# Substitutions in an antibody Fv against S-adenosylmethionine tRNA ribosyltransferase

The target is S-adenosylmethionine tRNA ribosyltransferase from Alphaproteobacteria.

Target sequence: MTEAKDLRGQLRAEILALTAARGPGKSICPSEAARAVRPEDWNRFMTETRRVAVQMAEAGEIEILRKGKPIAPDEVRGVIRLRRPVTGL

Starting Fv, numbered sequentially along each chain: VH: QITLKESGPTLVKPTQTLTLTCTVSGFSLTKSLVNWIRQPPGKALEWLGVIFINGFARYNAAFMSRLTITKDNSKNQVVLTMNNMDPVDTATYYCARKGVNSFSDNFDYWGQGTLVTVSS VL: DIQMTQSPSSLSASVGDRVTITCKASQDLLIDVAWYQQKPGKAPKLLIYDSDDRETGVPDRFSGSGYGTDFTFTISSLQPEDIATYFCQQTYFRPYTFGQGTKLEIK

Structure prediction before any mutation:
């Protein structure tokens, strides 16, 4: 139980760090966060990484993009990218 | 202090449209998610939908053809509209806030609920 | 939709008894379960989230446990004010779904 809570927190922190470092208007792949947290088995945690990204988008912390356009937080299908909100401070 | 309060008609005839307003206080709709949940008498709770911070809504597929959720951030109001009401839609309707201490969606504050009866 | 099957449907116990209620999920939820207390004519009150975390202000006689598909809610020493219906909720995927409830009465 503690491991699941730790993983979610680590993924959120990493998504925030990577999107900040990438800079305004630019995006990351969710796998970049998963690889940073779990370098040896990151692909096994991609479902959880996408769930974390959805929760962050619902809270307004990031935007989820598909084909370069923002989508609703839980319309995640296919290849997506993550970024800081464009209208942010 | 955080509060949510449902308001609207308590009696609706079959085929009519139900409109309920959830008025919130003590938190901002620009920072918190509000959900609609209902409870038919003596039955389990049913999640109806959520409105996101950015104004998009998501609905339970069982209701999505006749359900609309909107909000007005400046008025602290979330509005549920449900078309084509039927006697089986008789229930207590709640609005509830997504919990702040969990990553997953539990509901930490609920309105008192409003019983909506659908009958001729 | 994820089904939450709660047991028992009703329960009678004495003040001071240990009470246990279970929920089984139709798929793996990891830890994504919450538990609510609902008294007649009132809205549900959140007691437990993330399987075993107690909400602020909830007495420590209320606890939760479980992982995957099997979840347990426990009242360690039943008090008269604990007469209520108790529900589990999966918090994993929309639509969020609830157990049918356990009505708890005092003998």
């Amino acid at each position: 139980m503690t491991e699941a809570k730790d993983l979610r927190g680590q993924l959120r922190a990493e998504i925030l760090a990577l999107t900040a470092a990438r800079g305004p208007g630019k995006s990351i792949c969710p796998s970049e966060a998963a690889r940073a947290v779990r370098p040896e088995d990151w692909n096994r945690f991609m479902t959880e990484t996408r769930r974390v990204a959805v929760q962050m988008a619902e809270a307004g912390e990031i935007e989820i993009l598909r084909k370069g356009k923002p989508i609703a937080p839980d319309e995640v299908r296919g290849v997506i990218r993550l970024r800081r909100p464009v209208t942010g401070l | 202090q955080i509060t949510l309060k449902e308001s609207g008609p308590t009696l609706v005839k079959p085929t009519q449209t139900l409109t309920l307003t959830c008025t919130v206080s003590g938190f901002s709709l620009t920072k918190s998610l509000v959900n609609w949940i209902r409870q038919p008498p003596g039955k389990a709770l049913e999640w109806l939908g959520v409105i996101f911070i950015n104004g998009f809504a998501r609905y339970n597929a069982a209701f999505m053809s006749r359900l609309t959720i909107t909000k007005d951030n400046s008025k602290n109001q979330v509005v549920l509209t449900m078309n084509n009401m039927d006697p089986v839609d008789t229930a207590t309707y709640y609005c509830a806030r997504k919990g702040v201490n969990s990553f997953s969606d539990n509901f930490d504050y609920w309105g008192q609920g409003t019983l909506v009866t659908v009958s001729s | 939709d994820i089904q939450m099957t709660q047991s028992p449907s009703s329960l009678s116990a004495s003040v001071g008894d240990r009470v246990t209620i279970t929920c089984k999920a139709s798929q793996d939820l990891l830890i994504d379960v919450a538990w609510y207390q609902q008294k007649p004519g009132k809205a549900p009150k959140l007691l437990i989230y993330d399987s075993d975390d107690r909400e602020t202000g909830v007495p420590d006689r209320f606890s939760g446990s479980g992982y995957g598909t099997d979840f347990t809610f426990t009242i360690s020493s039943l008090q008269p004010e604990d007469i209520a219906t108790y529900f589990c909720q999966q918090t994993y995927f929309r639509p969020y779904t609830f157990g049918q409830g356990t009505k708890l009465e005092i003998k």

All structures and binding outcomes here are computed, not measured.

## Heavy I53L and F56L, light D32K

With heavy I53L, heavy F56L and light D32K, predicted binding is greatly reduced, so the starting Fv remains the parent sequence. The complex cannot be modelled reliably. The likeliest cause, though not isolated, is light Lys32: it puts a positive charge where Asp32 forms salt bridges with target Arg8 and Arg51.

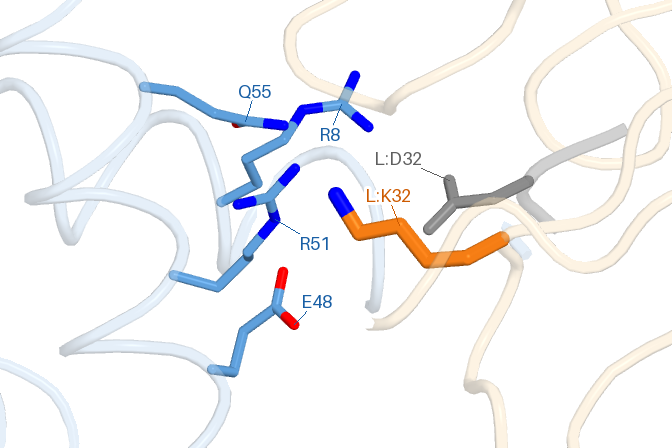
Light D32K, with the old side chain in gray, the new one in orange, and target Arg8, Glu48, Arg51 and Gln55 in blue. Throughout, dashed lines are the polar contacts of just the one model drawn; the text follows the consensus of the predictions, so the two can differ.

## Heavy I53L

Heavy I53L alone leaves predicted binding essentially unchanged and is not kept. Either isomer at this CDR-H2 position rests against target Ala59, which suggests that the previous loss involves the other substitutions.

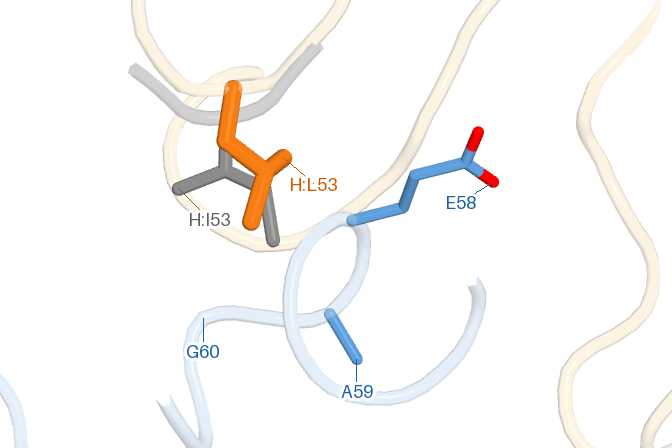
Heavy I53L beside target Glu58, Ala59 and Gly60.

## Light R94K

Light R94K is computed to be favorable and joins the parent sequence. Lysine preserves the CDR-L3 salt bridge to target Glu58, while heavy Ile53 gains a backbone-to-backbone hydrogen bond with that same glutamate. The smaller cation may let the neighboring loops settle closer.

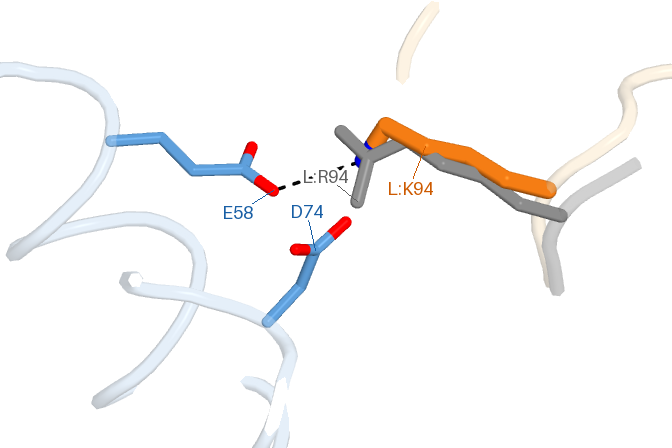
Light R94K with target Glu58 and Asp74.

## Heavy F52Y

Predicted affinity falls with heavy F52Y, so phenylalanine stays. The CDR-H2 ring still meets target Glu58 and Pro73, and now touches Ala72 and hydrogen-bonds to Asp74. However, heavy Ile53 loses its backbone bond to target Glu58, and light Ile31 loses contact with target Ala4. Accommodating the hydroxyl may shift the whole Fv.

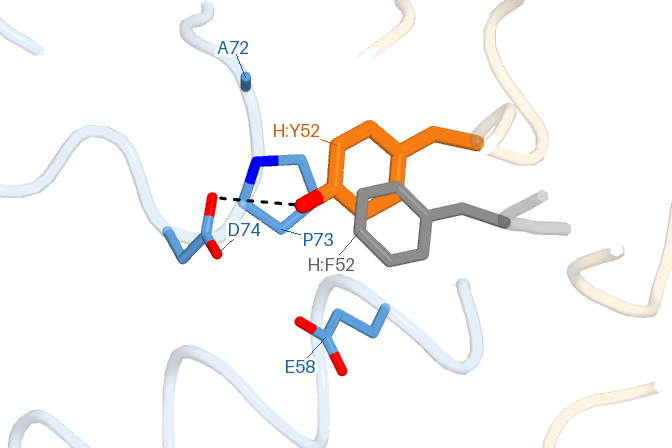
Heavy F52Y among target Glu58, Ala72, Pro73 and Asp74.

## Heavy I53K, light D53Q and Y92E

The design combining heavy I53K with light D53Q and Y92E scores far below the parent sequence and is discarded. With no dependable model of the complex, only the old contacts offer clues. Charges replace heavy Ile53 against target Ala59 and light Tyr92 against target Arg51, and glutamine cannot reproduce the salt bridge from light Asp53 to target Lys5.

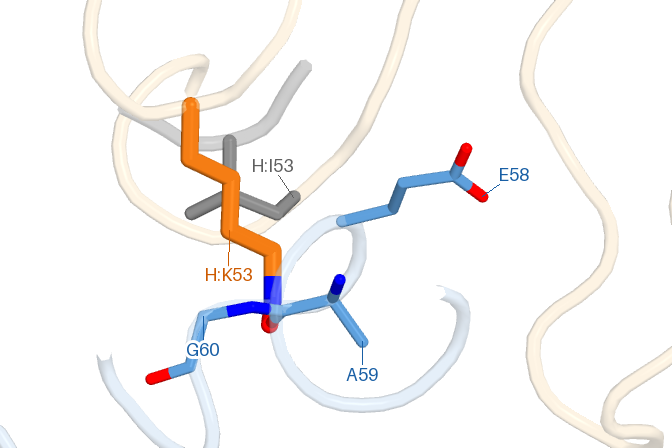
Heavy I53K near target Glu58, Ala59 and Gly60.

## Light I31F

With light I31F, the Fv is predicted to bind more tightly, and the substitution is carried forward. In CDR-L1, isoleucine touches target Ala4 and Lys5, whereas phenylalanine also reaches Met1 and Arg8. The broad ring probably covers more nonpolar surface along the target's first helix. Nearby, light Asp50 gains a backbone hydrogen bond to target Lys5.

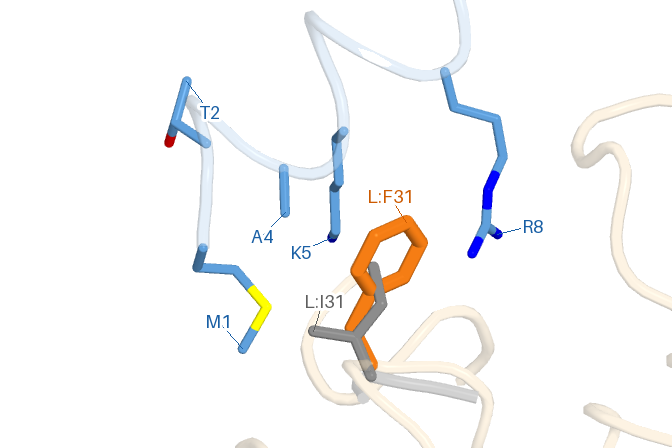
Light I31F alongside target Met1, Ala4, Lys5 and Arg8.

## Heavy L33N, N54R and F103L

Predicted binding is improved by heavy L33N, N54R and F103L, and all three enter the parent sequence. In CDR-H1, Asn33 trades leucine's packing against target Glu58 for a hydrogen bond to its backbone. In CDR-H3, Leu103 keeps phenylalanine's contacts with target Arg8, Arg12 and Gln55 and adds Met56. Heavy position 54 stays peripheral, grazing target Glu63 instead of Pro73. The gain cannot be assigned to any one substitution.

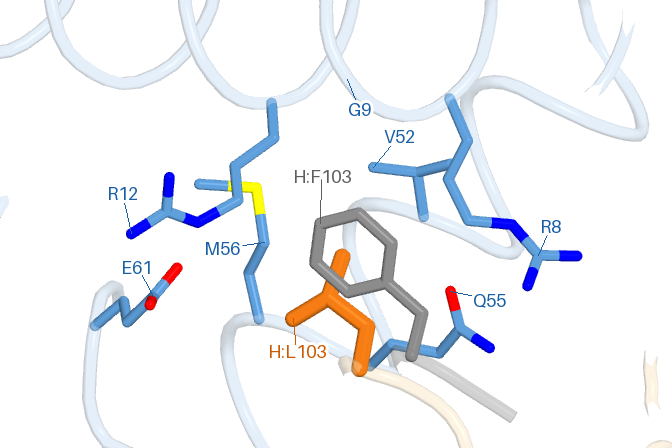
Heavy F103L with target Arg8, Arg12, Gln55 and Met56.

## Heavy R54Y, light F31V and Y92E

Predicted affinity falls sharply with heavy R54Y plus light F31V and Y92E, and none is retained. Light Glu92 gains a salt bridge to target Arg51, but light Asp32 loses its own, suggesting that the acids compete. The smaller light Val31 gives up target Ala4 and Arg8. Although heavy Tyr54 reaches target Pro73, heavy-chain packing against target Ala59 and Arg8 disappears.

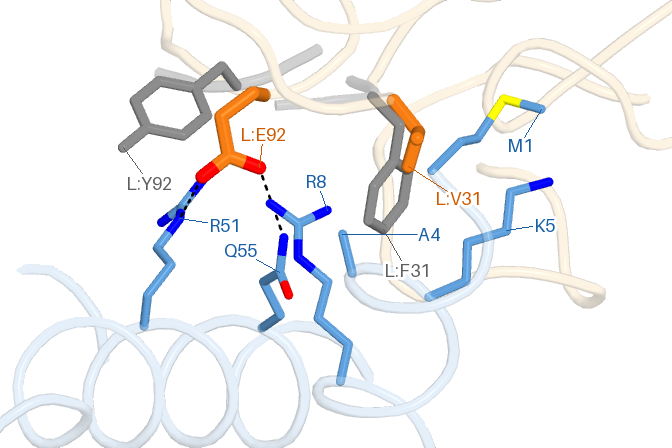
Light F31V and Y92E with target Met1, Ala4, Lys5, Arg8, Arg51 and Gln55.

## Heavy D105S, light F31Y and D32Y

Together, heavy D105S, light F31Y and light D32Y are computed to be unfavorable and are dropped. Heavy Ser105 removes a negative charge near target Glu58, which should help in principle. However, light Tyr32 exchanges salt bridges to target Arg8 and Arg51 for hydrogen bonds and packing with Arg8 and Gln55, and light Tyr31 loses target Met1. The lost charge pairing plausibly outweighs any relief.

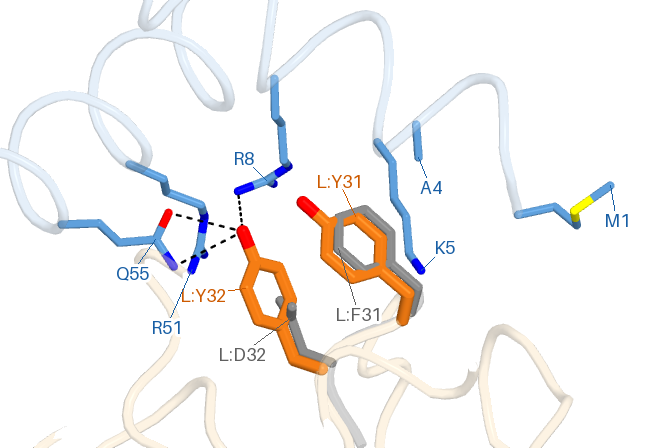
Light F31Y and D32Y near target Met1, Lys5, Arg8, Arg51 and Gln55.

## Heavy R58K, light D32E and D52L

A design with heavy R58K, light D32E and light D52L is predicted to bind more weakly, so the parent sequence stands. The conservative changes preserve their salt bridges: heavy Lys58 to target Asp74, and light Glu32 to target Arg8 and Arg51. Light Leu52 in CDR-L2 still touches target Met1 but cannot pair with Lys5. That may explain the decline, though the longer glutamate could also contribute.

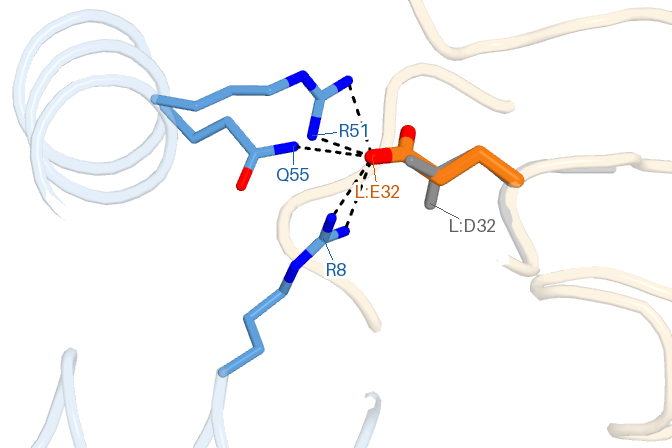
Light D32E with target Arg8, Arg51 and Gln55.

## Heavy F56Y, light L29I and S51A

Heavy F56Y with light L29I and S51A scores about level with the parent sequence and is not adopted. Either ring at heavy position 56 lies against target Ala72 and Pro73. Light position 29 makes no lasting target contact in either form, and light Ala51 only firms up a marginal contact with target Met1.

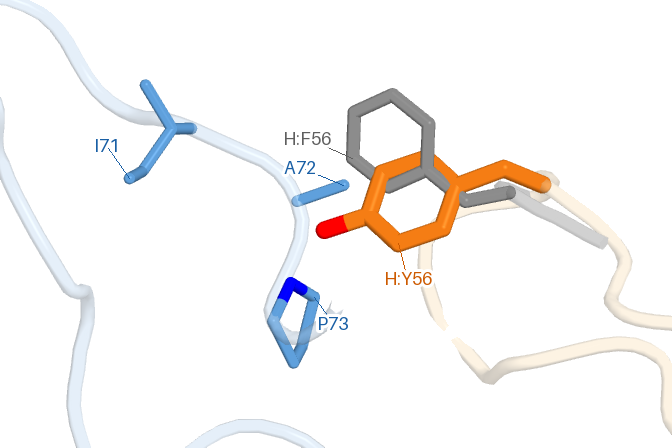
Heavy F56Y beside target Ile71, Ala72 and Pro73.

## Heavy R58A

Predicted binding is about unchanged by heavy R58A, and arginine is retained. Alanine at this CDR-H2 position still touches target Asp74 but forms no salt bridge. That charge pair apparently adds little, perhaps because its attraction only just repays the cost of shedding water.

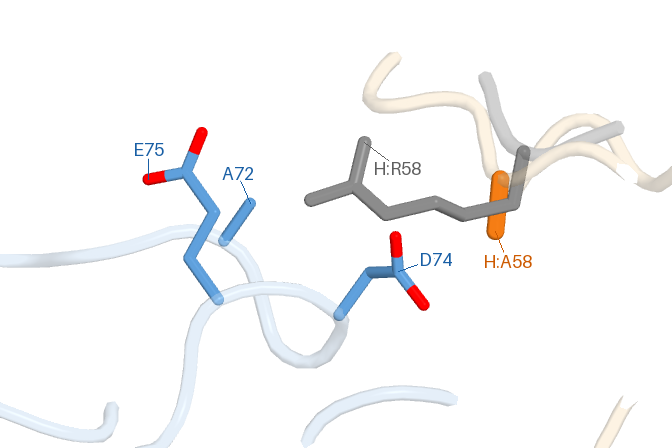
Heavy R58A near target Ala72, Asp74 and Glu75.

## Light L30R

Light L30R is computed to be roughly neutral and is left out. In CDR-L1, leucine only brushes target Arg8, Glu48 and Arg51, while arginine forms a salt bridge with Glu48. Repulsion from the nearby target arginines may cancel the benefit.

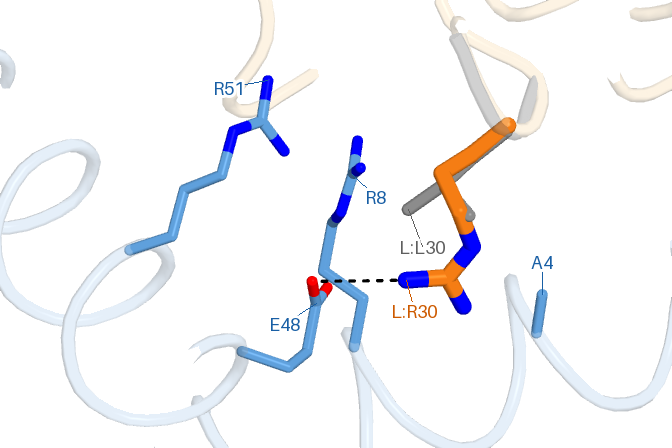
Light L30R with target Ala4, Arg8, Glu48 and Arg51.

## Heavy L103W

Heavy L103W greatly reduces predicted binding, so leucine stays. Tryptophan contacts target Arg8, Gly9 and Arg12 but loses Gln55 and Met56. Leucine spans the two target helices, and the indole is probably too bulky to sit between them in the same way.

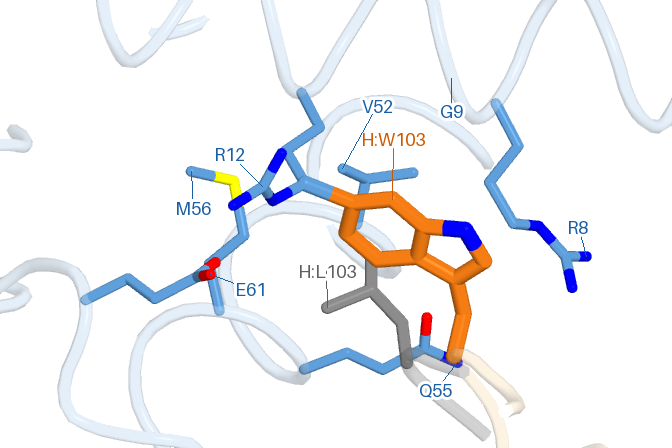
Heavy L103W among target Arg8, Gly9, Arg12, Gln55 and Met56.

## Heavy R54W and L103T, light D32Y

Combining heavy R54W and L103T with light D32Y is computed to be strongly unfavorable, and the design is set aside. Its placement on the target is uncertain, so new contacts cannot explain the result. Plausibly, heavy Thr103 is too short and polar to replace leucine, while light Tyr32 again removes the charge facing target Arg8 and Arg51.

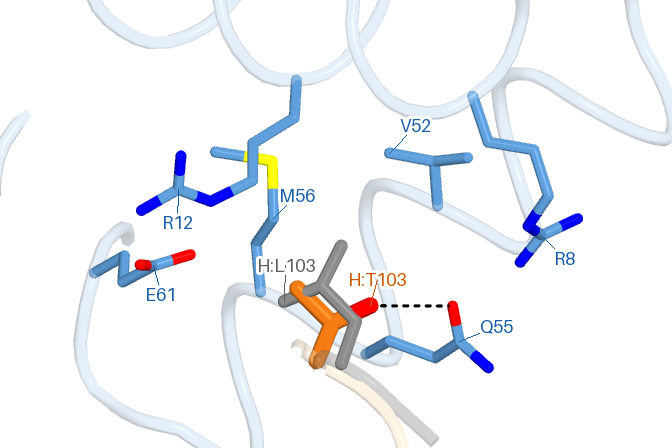
Heavy L103T with target Arg8, Arg12, Gln55 and Met56.

## Light F31D

With light F31D, predicted affinity falls steeply, and phenylalanine is kept. Aspartate gains a salt bridge to target Arg8 and a hydrogen bond to Thr2, but gives up the ring's contacts with Met1 and Ala4. Light Asp52 and Tyr67 also lose target Met1, and heavy Leu103 loses target Arg8. Nonpolar coverage seems to matter more here than another charge pair.

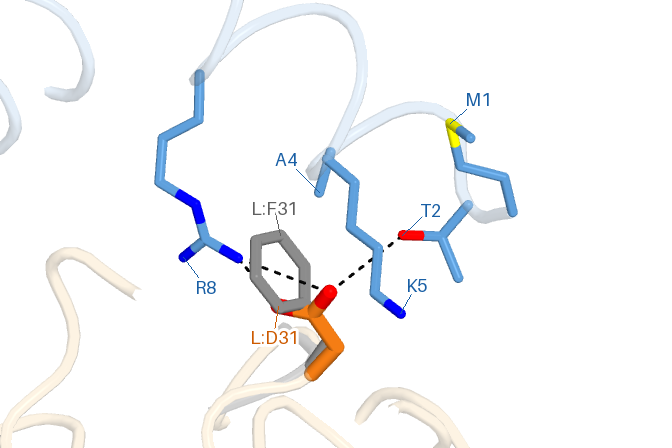
Light F31D beside target Met1, Thr2, Ala4, Lys5 and Arg8.

## The resulting Fv and what the predictions favor

The best design overall carries heavy L33N, N54R and F103L with light I31F and R94K. It is predicted to bind much more tightly than the starting Fv, through a confidently modelled interface.

Final sequence: VH: QITLKESGPTLVKPTQTLTLTCTVSGFSLTKSNVNWIRQPPGKALEWLGVIFIRGFARYNAAFMSRLTITKDNSKNQVVLTMNNMDPVDTATYYCARKGVNSLSDNFDYWGQGTLVTVSS VL: DIQMTQSPSSLSASVGDRVTITCKASQDLLFDVAWYQQKPGKAPKLLIYDSDDRETGVPDRFSGSGYGTDFTFTISSLQPEDIATYFCQQTYFKPYTFGQGTKLEIK

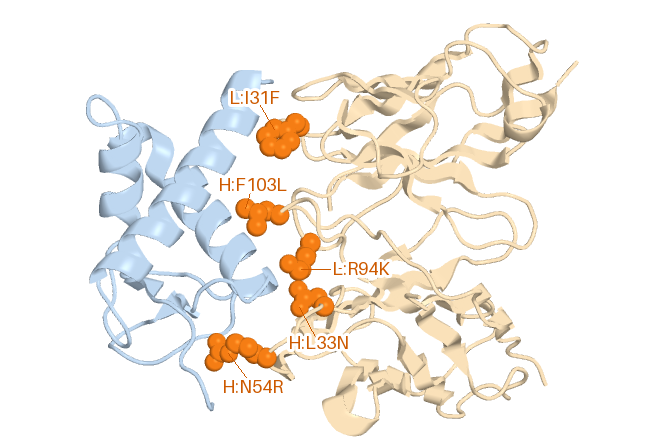
The whole final complex, with the target in pale blue, the Fv in pale orange and side chains that differ from the start as orange spheres.

On the target's helices, the predictions favor nonpolar packing flanked by acids. Light Phe31 covers target Met1, Ala4, Lys5 and Arg8, and a medium-sized hydrophobe, heavy Leu103, reaches from target Arg8 and Arg12 to Gln55 and Met56. Light Asp32 pairs with target Arg8 and Arg51, and light Asp52 and Asp53 with target Lys5. Every design lacking one of these acids has reduced predicted binding, although each also carries other substitutions.

At target Glu58, the predictions prefer lysine to arginine at light position 94, and the best design adds a hydrogen bond from heavy Asn33. Heavy Phe52, an aliphatic residue at heavy 53 and an aromatic at heavy 56 cover target Glu58, Ala59, Ala72 and Pro73.

The predictions argue against tryptophan at heavy 103, tyrosine at heavy 52, aspartate at light 31 and, less certainly, glutamate at light 92. Salt bridges to target Glu48 or Asp74 make little computed difference, and new polar contacts tend to be unfavorable when they cost existing packing.